The target is the BMC circularly permuted domain of EutL, a bacterial microcompartment shell protein from Escherichia coli.

Target sequence: QWANDAQDTAFLAHVVSRTGSYLSSTAGITLGDPMAYLVAPPLEATYGIDAALKSADVQLATYVPPPSETNYSAAFLTGSQAACKAACNAFTDAVLEIARNP

Starting binder: SNYKKLLMKIMQKIIKIMKKILQEAEENNDGEDDEEKDAKYKEAFEEFQKGQALIDKIEKILKKKQ

Computed backbone of the complex, before any changes:
């Protein structure tokens, strides 16, 4: 079963208000910068990241690609805390849109 | 093939674990413990990485049974 299963769609969108040493280094951003922490399967992630970049003043800092189409991927976006929150909301809306309207 | 539903459920379980770790990081959160929160964010990312490897391994096994 694919994108029709909105309640079963695996995704995460979390605002990190201030990154520490590990996360800032891993994402390739400045220590203390805010970040949007995003996870989803590949199609959902690609669509959701695009929606987030268009809807909020954030930049893609790092993309963690999936090893295959039936795995999941991650992305770290950065901007102000408010922009990261908007990005997470846009990502969430986009992922749920795919799950409801494949 | 039914294995795609199985892999999705595994993803859901891993993501639920990650969400719990991230939520715990935020619950002790007056900003003074940025490196303690960072350790939790690292822990969540390690679960993600382990999950990618596990899902990849399971997928390869299940595809060979087709």

All structures and binding effects described here are computed predictions, not measurements.

## Candidate 1: Q23K

What happens when Q23, in the binder's first helix, becomes a positively charged lysine?

Prediction: Q23K leaves binding about the same. Neither side chain makes steady contact with the target, so the added charge probably has no partner to act on. The starting binder remains the best design so far.

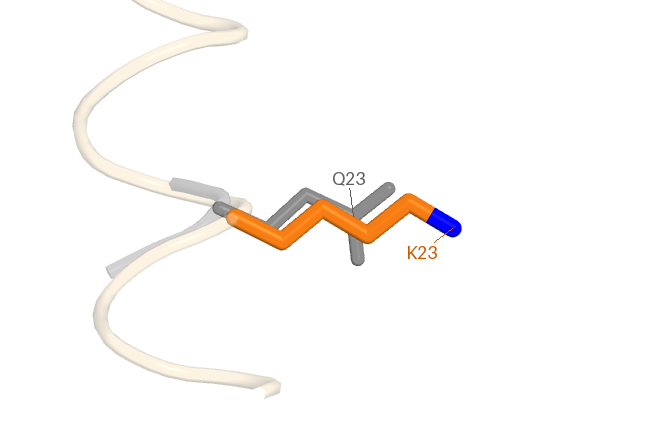
Q23K, with the old side chain in gray and the new one in orange; target residues, blue in other close-ups, are too distant to appear. The close-ups each come from a single predicted structure, whose polar contacts are dashed; the discussion ignores those that don't recur across predictions.

## Candidate 2: I55T

How does a small, polar threonine fare in place of I55, in the binder's second helix?

Prediction: I55T is predicted to diminish binding. Isoleucine rests against the target's loop residues N71 and Y72, while threonine touches only N71. Binder I14 also loses contact with target Y72. A likely explanation is that threonine offers too little nonpolar surface to cover this loop. The mutation is dropped.

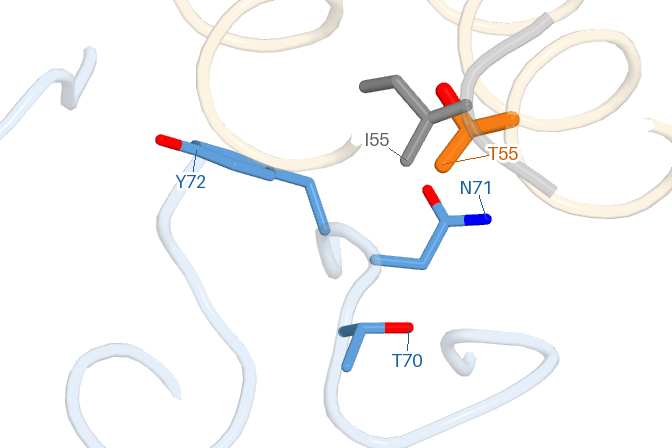
I55T beside target residues T70, N71 and Y72.

## Candidate 3: Q12S

Does it matter if Q12, in the binder's first helix, shortens to serine?

Prediction: Binding is essentially unchanged by Q12S. Glutamine lies against target D8 and A10 and hydrogen-bonds to the D8 backbone. Serine bonds to the backbone of target Q7 instead, while binder M11 picks up contact with target A10. These exchanges may roughly cancel. Q12 stays.

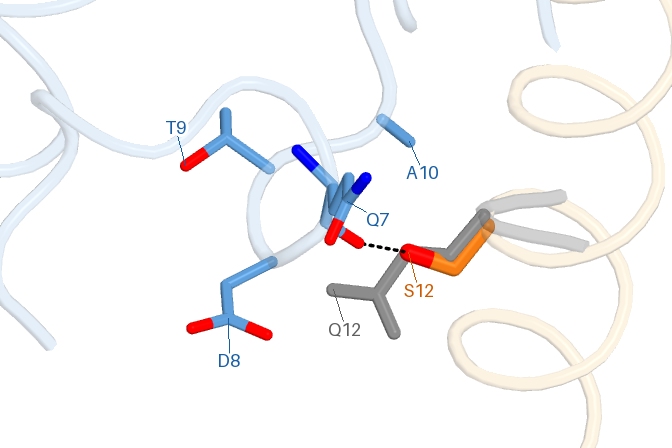
Q12S with target residues Q7 through A10.

## Candidate 4: Q52N

What if Q52, in the binder's second helix, keeps its amide group but becomes one carbon shorter?

Prediction: Q52N is expected to diminish binding. Glutamine hydrogen-bonds to the target backbone at P65 and Y72. Asparagine keeps the Y72 bond and adds a side-chain bond to target N71, but loses P65. Bridging this loop seems to take glutamine's reach, and Q52 is retained.

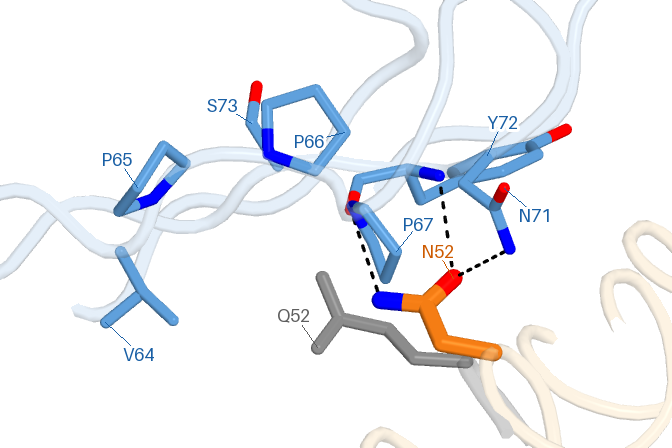
Q52N and the surrounding target residues, including P65, P67, N71 and Y72.

## Candidate 5: M18L

What comes of replacing flexible M18, in the binder's first helix, with branched leucine?

Prediction: M18L is predicted to boost binding. Methionine touches target L12 and Y37, both in strands, whereas leucine touches only L12, so the local contacts do not explain the gain. Farther along the helix, binder E26 switches its hydrogen bonding from target H14 to S17, and the backbone of binder L22 bonds to H14. Leucine may let the helix settle more favorably. This becomes the best design so far.

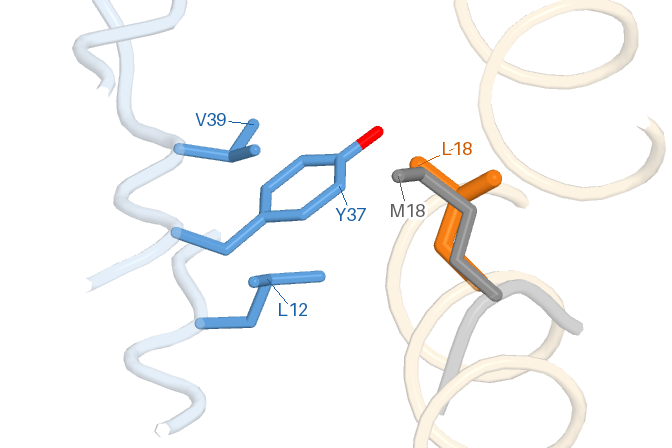
M18L near target residues L12, Y37 and V39.

## Candidate 6: Q52S

With M18L in place, how does serine do at binder position 52?

Prediction: Q52S diminishes modelled binding. Serine still hydrogen-bonds with target N71 and, through its own backbone, Y72. However, glutamine's bonds to the target backbone at P65 and Y72 disappear, along with the P67 contact. Serine is probably too short to span the loop, and the mutation is set aside.

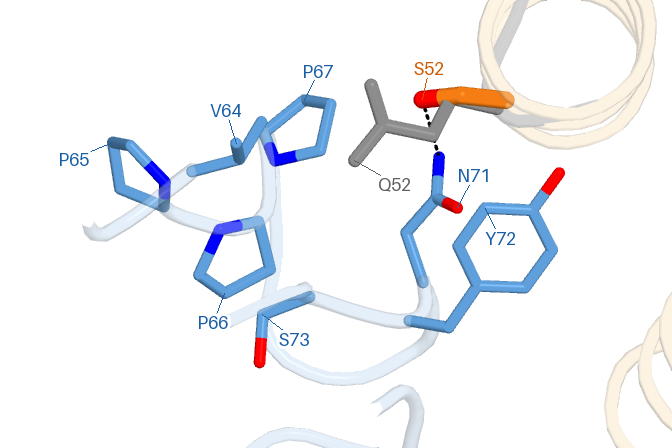
Q52S alongside target residues including P65, P67, N71 and Y72.

## Candidate 7: K37A

What is the effect of trimming K37, in the binder's second helix, to alanine?

Prediction: A boost in binding is expected from K37A. Lysine hydrogen-bonds to target S17, while alanine has no lasting target contact. Binder N29 now bonds to S17 and to the backbone of target R18. Removing the lysine may make room for N29 or ease repulsion from positively charged R18, and alanine also suits helices. The best design so far now carries M18L+K37A.

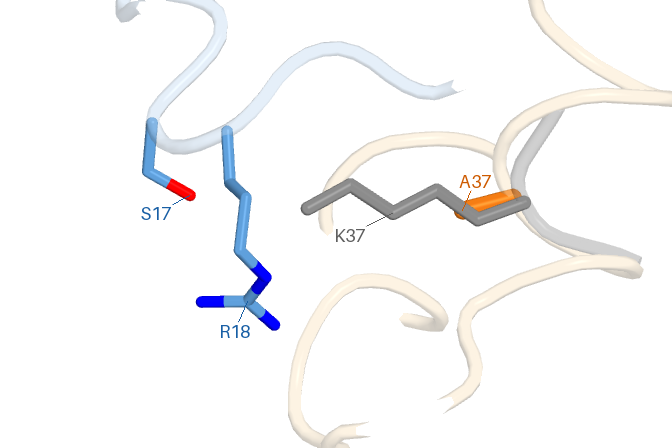
K37A with target residues S17 and R18.

## Candidate 8: D38T

What happens when acidic D38, in the binder's second helix, becomes neutral threonine?

Prediction: D38T makes little difference to binding. Aspartate hydrogen-bonds to the backbone of target S21, Y22 and L23, at the start of a helix, where negative charge is usually welcome. Threonine only grazes target G20, S21 and Y22. New contacts elsewhere, such as binder M8 with target W2, might compensate, but the cause is unclear. D38 is kept.

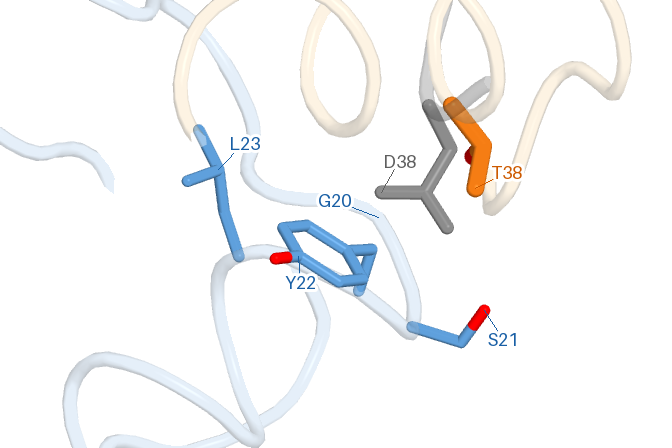
D38T next to target residues G20 through L23.

## Candidate 9: E26M

How does nonpolar methionine compare with E26 in the binder's first helix?

Prediction: E26M is predicted to diminish binding. Both residues lean on target H14, but only glutamate hydrogen-bonds to the side chain and backbone of target S17. Methionine has similar reach, which suggests that the polar tip is what matters. The design keeps E26.

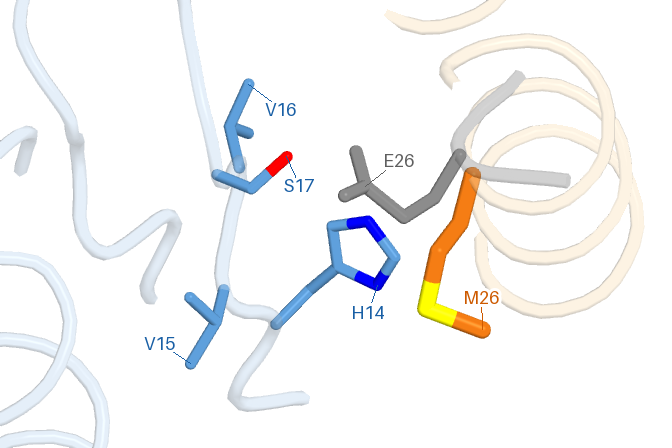
E26M with target residues H14 through S17.

## Candidate 10: I55W

What does a bulky tryptophan do at binder position 55?

Prediction: With I55W, computed binding holds steady. Tryptophan lies against target T70 and N71, rather than N71 and Y72. Threonine also lost Y72 and fared worse, so a generous nonpolar surface may count for more than that particular contact. I55 stays.

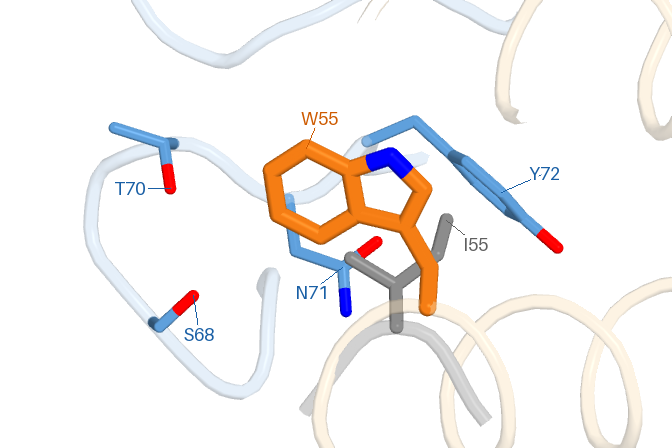
I55W beside target residues S68, T70, N71 and Y72.

## Candidate 11: L22V

What if L22, in the binder's first helix, shrinks to valine?

Prediction: L22V has no appreciable effect on binding. Valine preserves leucine's contacts with target H14 and Y37, including the hydrogen bond from its own backbone to H14, but no longer reaches target L12. New salt bridges from binder K5 and K9 to target D5 and D8 may offset the loss. The mutation is not carried forward.

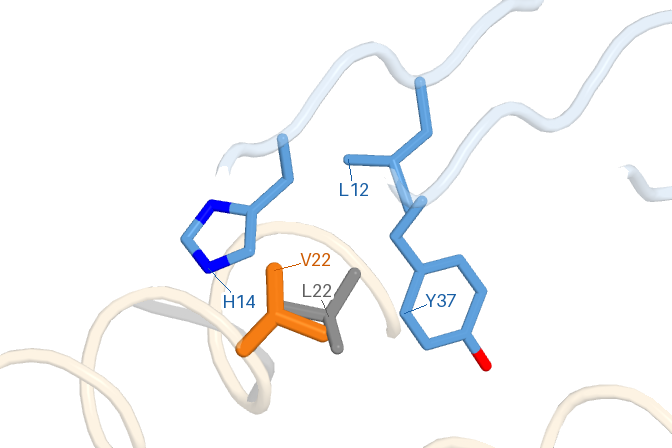
L22V near target residues L12, H14 and Y37.

## Candidate 12: K4N

Does swapping K4 for asparagine, near the start of the binder's first helix, change anything?

Prediction: K4N leaves modelled binding roughly where it was. Lysine sits against target T70, which asparagine merely brushes, so this contact probably contributes little. K4 remains.

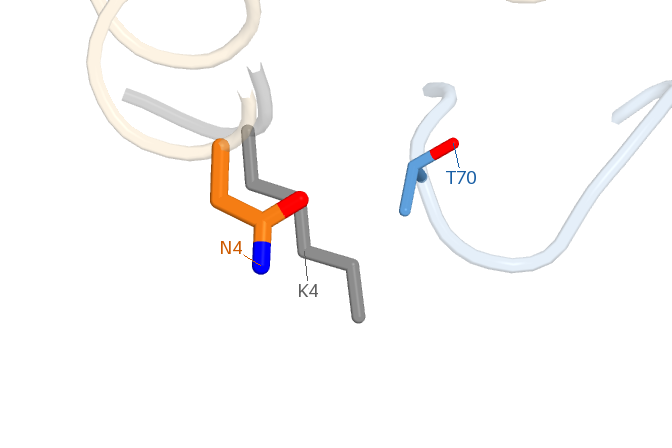
K4N with target residue T70.

## Candidate 13: Q52I

How does hydrophobic isoleucine fare at binder position 52?

Prediction: Binding is expected to diminish with Q52I. Isoleucine nestles against target P67, N71 and Y72, but its side chain cannot hydrogen-bond to the target backbone. Like asparagine and serine, it loses the bond to target P65, suggesting that this position needs both length and a polar tip. Q52 stays.

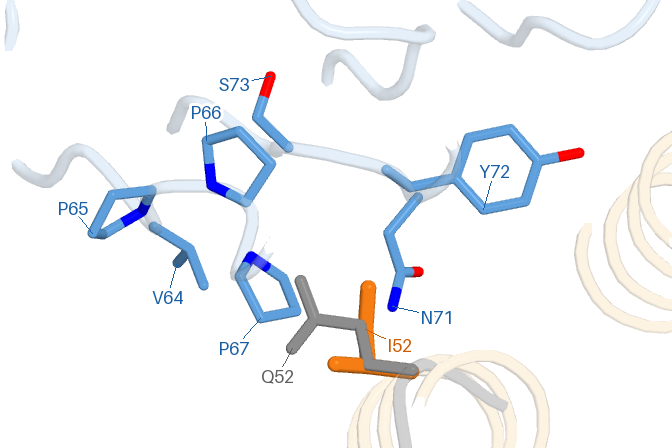
Q52I among target residues including P65, P67, N71 and Y72.

## Candidate 14: G31K

What happens when G31, at the end of the binder's first helix, becomes lysine?

Prediction: G31K is predicted to boost binding slightly. Glycine makes glancing contact with target R18, and lysine has no steady partner on the target. Binder E26 fits more closely against target S17, but other contacts are lost. The benefit may be indirect, since lysine favors a helix more than glycine does. The mutation is kept.

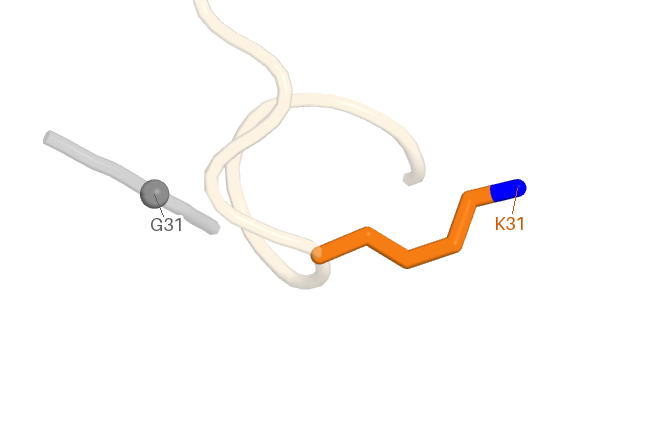
G31K, with the old binder overlaid on the new pose and no target residue near enough to draw.

## What EutL wants from a binder

The best design overall carries M18L+G31K+K37A and is predicted to bind far better than the starting binder, with a confidently modelled interface.

Final binder: SNYKKLLMKIMQKIIKILKKILQEAEENNDKEDDEEADAKYKEAFEEFQKGQALIDKIEKILKKKQ

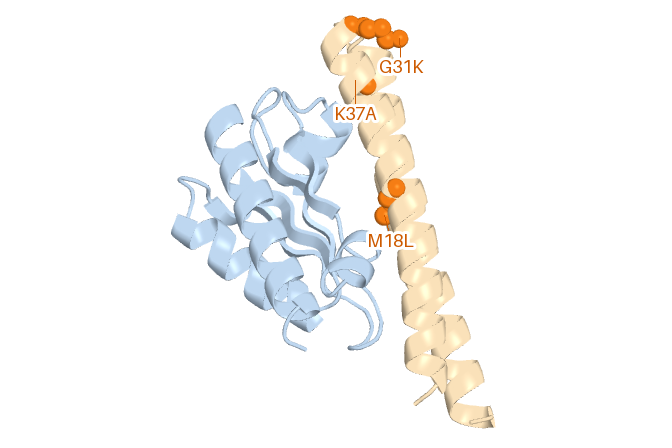
The final complex, with the target in pale blue, the binder in pale orange and the side chains of M18L+G31K+K37A as orange spheres.

The predictions favor well-placed polar side chains at the target's loops. Binder position 52 prefers glutamine, which bridges the backbone of target P65 and Y72. Position 26 prefers glutamate, which bonds to target S17, over methionine. Position 55 does best with a sizable hydrophobic residue, isoleucine or tryptophan, beside target N71.

Between these loops, nonpolar side chains cover the target's strands. Leucine is favored over methionine at binder position 18, and either leucine or valine serves at 22. Binder I15 meets target L12 and V39, binder Y41 meets V16 and L23, binder F45 meets V64 and F76, and binder F48 meets V39 and Y72. These binder residues are never mutated, so their importance is inferred from contacts alone.

Positions without steady target contact matter too: the predictions favor alanine at binder position 37 and, slightly, lysine at 31. Positions 4, 12, 23 and 38 tolerate the mutations tried. What the predictions advise against is shortening Q52, making position 52 or 26 nonpolar, or putting a small polar residue at 55.